# Reviewing a minibinder against a DUF2442 domain-containing protein

The site on this DUF2442 domain-containing protein, from the Terrabacteria group, posed a mixed chemical problem. An exposed strand edge offered backbone hydrogen bonds, but it lay among acidic side chains, with nonpolar helical surface and loops nearby. All structures and outcomes described here were computed from models of the interface, not measured.

Target sequence: MERHQLFRVTKFKVVDDYTLRIRFDDGSEQTIDFLPVLYGPVFGPLRDKKLFAQVQLIAYAGCLEWPNGADFDPETLRNWPLYKDAIIANRQMFLEPVI

Starting minibinder sequence: VLSESPNFRVGIWEIEKKDGSRIRVRADVERDEPGSPVLFVTVRFEGRVILRVLRPDASDAEIEAAAREAAERRLRLR

The 78-residue binder paired its fourth strand with the target's strand edge and set its helix alongside. Each variant was compared with the parent sequence, meaning the best design up to that point.

## Tryptophan in place of Arg76

This variant's affinity was estimated to be close to the parent's. Both side chains rested against target Tyr60 from a binder loop. Contacts appeared elsewhere, including a salt bridge from binder Arg44 to target Glu96, without evident benefit, and Arg76 stayed.

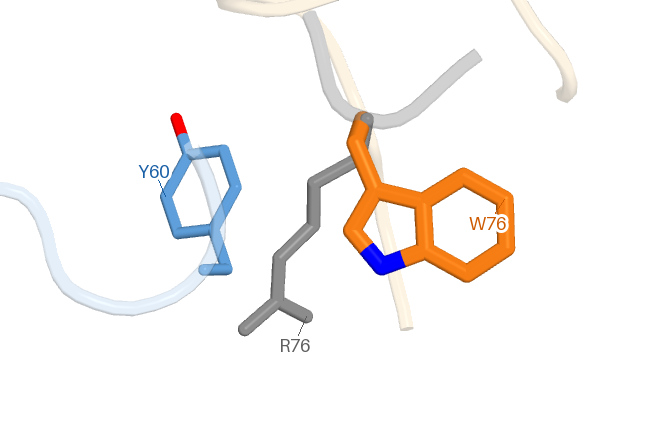
Tryptophan in place of Arg76 beside target Tyr60, with the old side chain gray, the new one orange and target residues blue. The close-ups each come from a single predicted structure, whose polar contacts are dashed; the description keeps to bonds found in a majority of the models.

## Histidine in place of Glu69

In the model, this mutation seemed to hurt binding. The helix position exchanged target His4 for Leu6, and the binder shifted. Binder Phe40 left target Ala86, and binder Leu51 lost its backbone hydrogen bond to target Thr76, which may explain the cost.

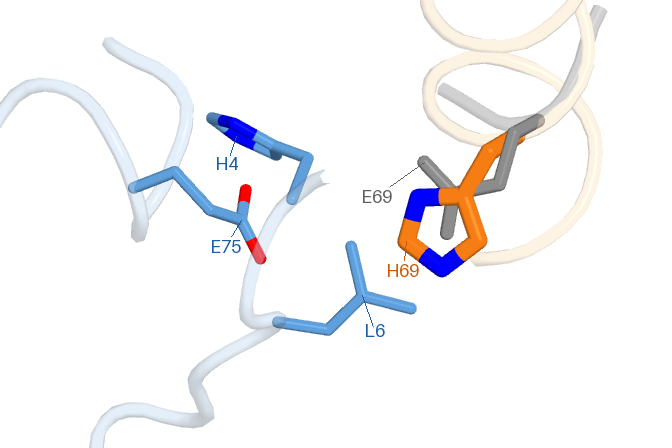
Histidine in place of Glu69, with target His4, Leu6 and Glu75.

## Tyrosine in place of Glu69

Essentially unaltered binding was computed for tyrosine. It also exchanged target His4 for Leu6, so histidine's penalty probably came from the accompanying shift more than from leaving His4. Glu69 was retained.

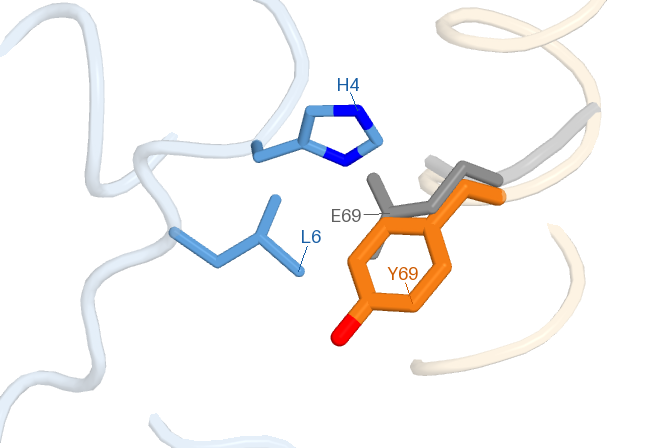
Tyrosine in place of Glu69, with target His4 and Leu6.

## Isoleucine in place of Leu51

Predicted affinity probably stayed level with the parent's. Isoleucine preserved the strand's backbone hydrogen bonds to target Asp71, Asp73 and Thr76, and its contact with target Phe72. Reaching target Phe43 as well brought no clear advantage, and leucine stayed.

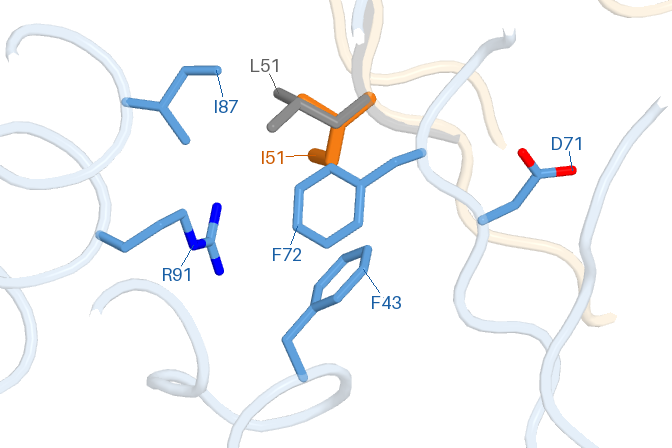
Isoleucine in place of Leu51, with target Phe43, Asp71 and Phe72.

## Glutamate in place of Ser5

Against the parent sequence, this variant likely tied on modelled binding. Neither residue made a lasting contact with the target from this loop, and the mutation was dropped.

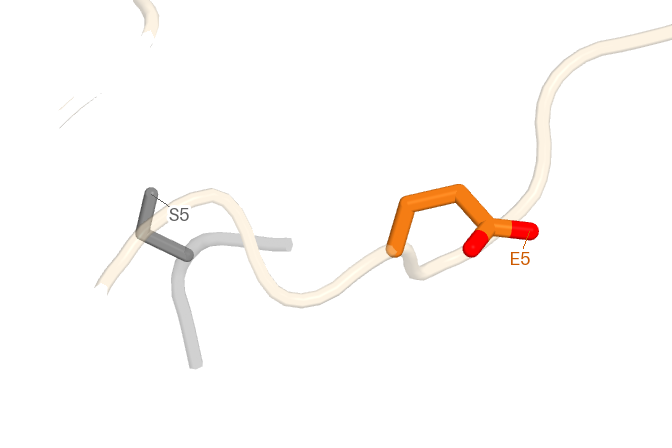
Glutamate in place of Ser5, with the parent overlaid on the variant's pose and no target residue close enough to draw.

## Isoleucine in place of Leu51, asparagine of Arg73, lysine of Arg74 and tyrosine of Arg76

Affinity was estimated to be far lower than the parent's, and the variant could not be placed reliably on the target. In the parent, Arg73 had hydrogen-bonded to the backbone of target Phe7 and Ala61, while binder Arg74 formed salt bridges with target Asp71 and Asp73. Since the isoleucine was tolerated alone, losing these helix arginines was a plausible cause, though no single mutation could be blamed.

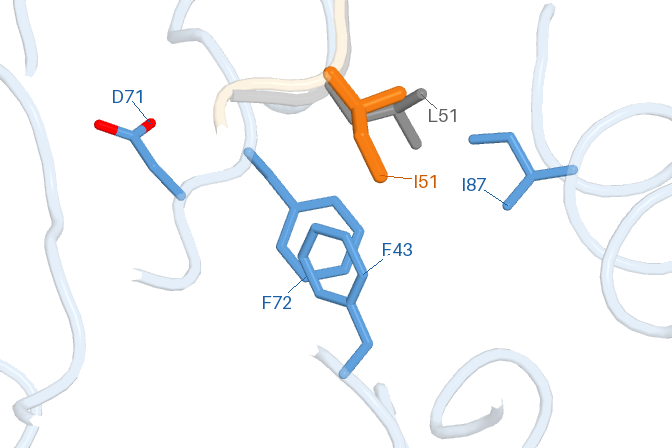
Isoleucine in place of Leu51, overlaid on the parent's pose, with target Phe43, Asp71, Phe72 and Ile87.

## Glutamate in place of Arg74

This mutation seemed to hurt predicted binding severely. No dependable pose emerged. Reversing the charge presumably replaced attraction to target Asp71 and Asp73 with repulsion.

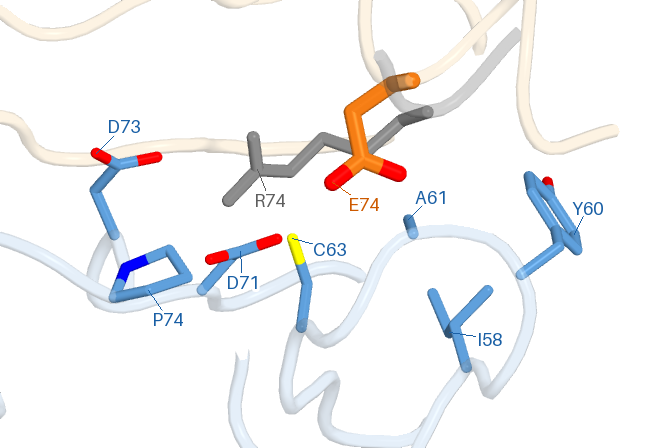
Glutamate in place of Arg74, overlaid on the parent's pose, with target Tyr60, Cys63, Asp71 and Asp73.

## Isoleucine in place of Arg74

Much weaker binding was computed for isoleucine. The backbone hydrogen bond to target Tyr60 survived, but the salt bridges and the contact with target Cys63 vanished. Neighboring binder Arg73 also lost its hydrogen bond to target Ala61 and its own contact with Cys63. Avoiding repulsion was apparently not enough: the aspartates seemed to need a positive partner.

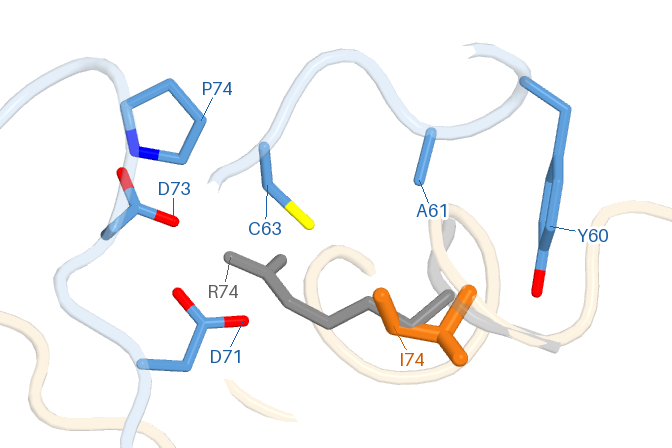
Isoleucine in place of Arg74, with target Tyr60, Ala61, Cys63, Asp71 and Asp73.

## Tryptophan in place of Val49, lysine of Leu51, histidine of Ala66 and phenylalanine of Arg76

Modelled affinity probably sank far below the parent's. The binder sat differently, with Lys51 taking over Val49's backbone pairing to target Gly69 and Asp71, while the tryptophan only grazed target Asn68 and Gly69. Binder His66 gained a hydrogen bond to target Asp73, and binder position 76 left target Tyr60. Added bulk or charge on the strand may have displaced the pairing, but the mutations were not tested separately.

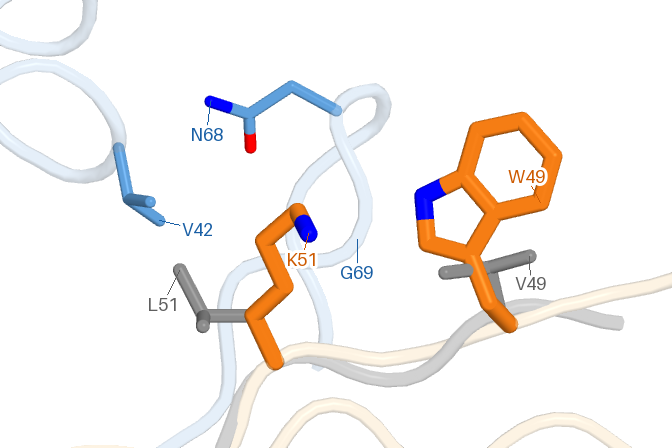
Lysine in place of Leu51 and tryptophan in place of Val49, with the parent overlaid on the variant's pose, near target Val42, Asn68 and Gly69.

## Glutamine in place of Arg48

Against the parent sequence, glutamine likely lost on predicted binding. The strand's salt bridge to target Glu65 gave way to glancing contacts, and binder Arg74 lost its backbone hydrogen bond to target Tyr60. A neutral amide seemed a poor substitute for the charge pair, and the starting design remained the parent.

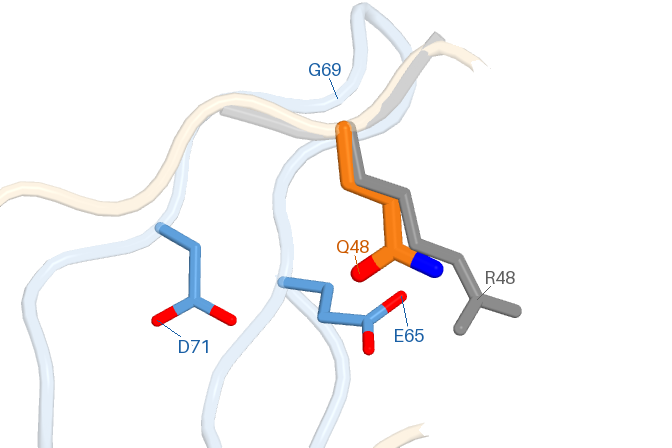
Glutamine in place of Arg48, with target Glu65, Gly69 and Asp71.

## Isoleucine in place of Arg52

This variant's affinity was estimated to be higher than the parent's. Isoleucine still lay against target Asp73, but gave up arginine's salt bridges to target Asp73 and Glu75 and its hydrogen bond to target His4. Meanwhile, binder Leu54 and Arg55 gained contacts with target His4 and Met1, respectively, and binder Arg73 left target Pro74. A compact, strand-favoring side chain may have let the target's N-terminus settle closer. This variant became the parent sequence.

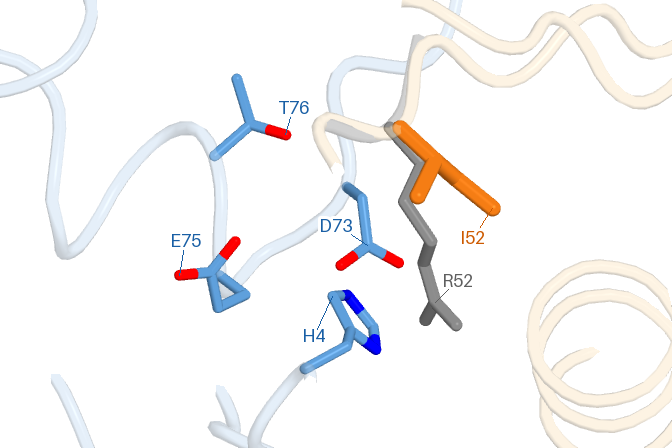
Isoleucine in place of Arg52, with target His4, Asp73, Glu75 and Thr76.

## Tyrosine in place of Phe8, leucine of Asp32, isoleucine of Phe40 and proline of Arg55

Together, these mutations seemed to help modelled binding. Binder Leu32 reached target Ala89 and Met93 from a loop where aspartate had made no stable contact. On the third strand, Ile40 kept phenylalanine's contacts with target Ile87 and Asn90, though not Ala86. Binder Pro55 touched target Arg3 as well as Met1, while binder position 8 remained without a steady partner.

Elsewhere, binder Glu30 traded a salt bridge with target Arg91 for a hydrogen bond to target Asn90, and binder Val49 and Leu51 reached target Phe43 and Ile87, respectively. Broader nonpolar coverage could explain the gain, although the credit belonged to the set. All four mutations were carried forward.

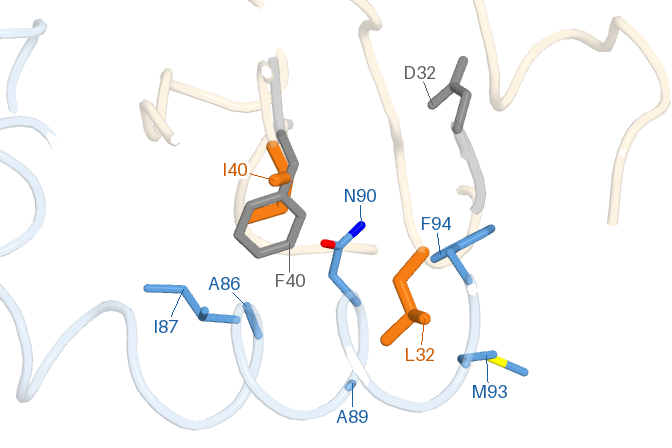
Isoleucine in place of Phe40 and leucine in place of Asp32, with target Ala86, Ile87, Ala89, Asn90 and Met93.

## Isoleucine in place of Val53

Binding was computed to be about the same as the new parent's. Valine already met target Thr76, Tyr83 and Ile87 from the pairing strand. The larger isoleucine added target Met1 to little effect and was not kept.

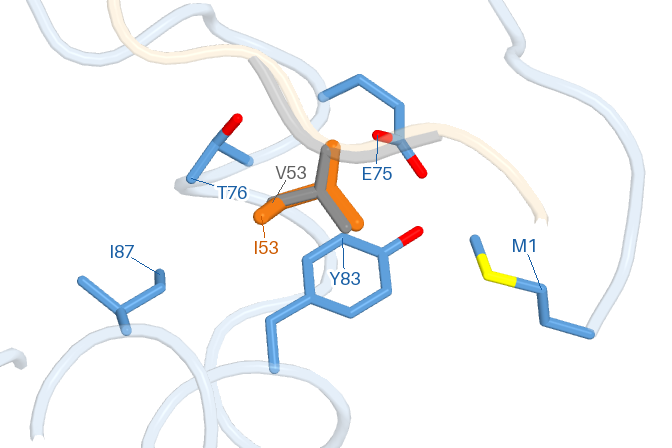
Isoleucine in place of Val53, with target Met1, Thr76, Tyr83 and Ile87.

## Glutamine in place of Ile40, valine of Ile50, valine of Leu51 and aspartate of Glu62

Predicted affinity probably fell below the parent's. Binder Gln40 added a hydrogen bond to target Asn90, and both valines preserved most strand contacts, although Val51 exchanged target Ile87 for Phe43. Target Arg3, however, lost its salt bridges to binder positions 57 and 62 and its contact with binder Pro55. The shorter aspartate may have fallen out of reach, but its share of the loss was not isolated. The set was discarded.

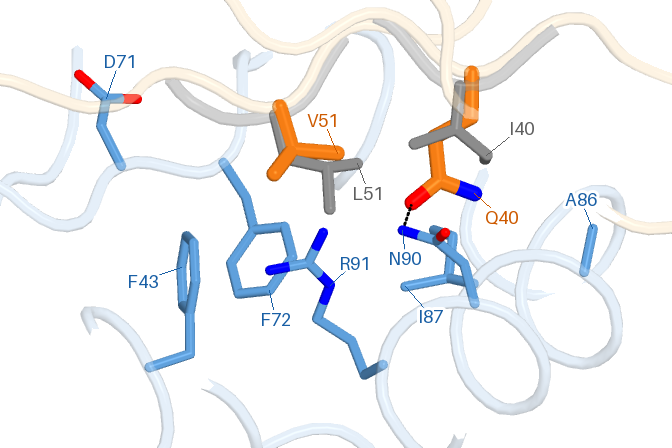
Valine in place of Leu51 and glutamine in place of Ile40, with target Phe43, Phe72, Ile87 and Asn90.

## Valine in place of Ile50

Taken alone, this mutation likely tied with the parent on computed binding. Valine lay against target Asp71 and Asp73 as isoleucine had, suggesting that the preceding loss involved the other mutations. Ile50 stayed.

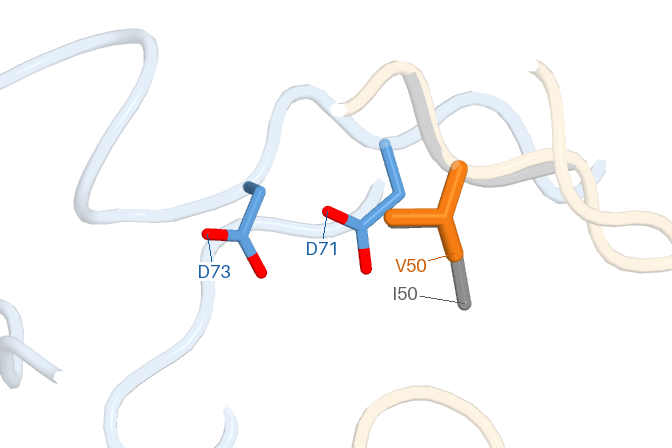
Valine in place of Ile50, with target Asp71 and Asp73.

## Alanine in place of Pro55

This variant's affinity was estimated to be near the parent's. Proline had rested against target Met1 and Arg3, whereas alanine merely brushed target Glu2 and Arg3. The ring's contacts therefore seemed to contribute little, and the parent was left unchanged.

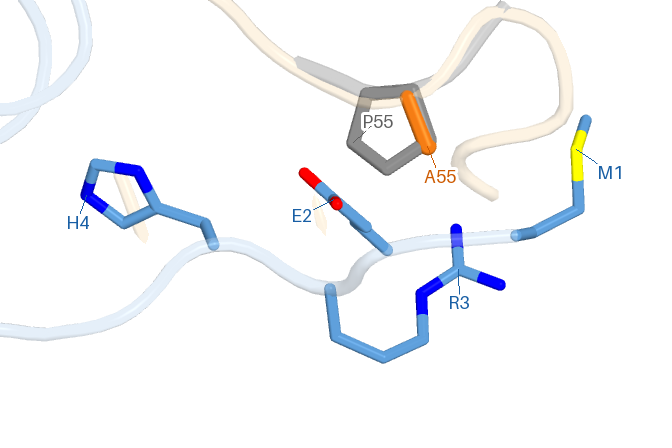
Alanine in place of Pro55, with target Met1, Glu2, Arg3 and His4.

## The resulting design and what the target favored

The best design carried tyrosine in place of Phe8, leucine of Asp32, isoleucine of both Phe40 and Arg52, and proline of Arg55. It was predicted to bind far better than the starting design, with a confidently modelled interface.

Final sequence: VLSESPNYRVGIWEIEKKDGSRIRVRADVERLEPGSPVLIVTVRFEGRVILIVLPPDASDAEIEAAAREAAERRLRLR

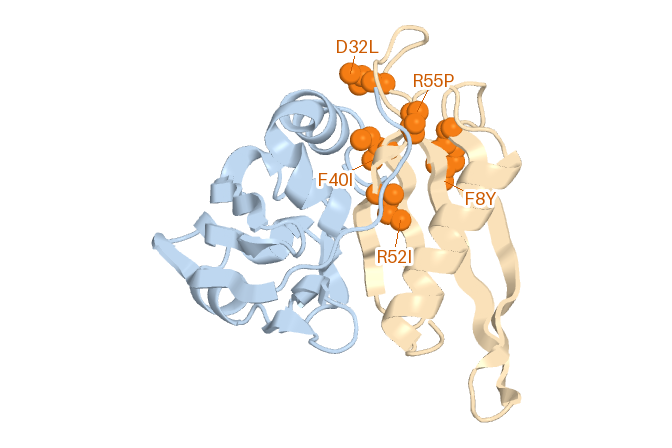
The final complex, with the target pale blue, the binder pale orange and side chains that differ from the start as orange spheres.

The predictions favored a binder strand paired through residues 49 and 51 with the backbone of target Gly69, Asp71 and Asp73, and carrying aliphatic side chains from positions 49 to 53. They favored arginine at binder position 74, facing the target's aspartates, and at position 48, facing target Glu65. Binder Arg73 also looked worth keeping, though it was never changed alone. Not every salt bridge earned its place, since isoleucine outperformed arginine at position 52. Binder Leu32 and Ile40 suited the target's helix, with support only as part of a group.

The predictions argued against removing the positive charge at binder positions 48 or 74, and against histidine at 69. More tentatively, they disfavored combinations that put bulk and charge at 49 and 51 or withdrew acidic partners from target Arg3. Single aliphatic swaps at binder positions 50, 51 and 53 made little difference to expected binding.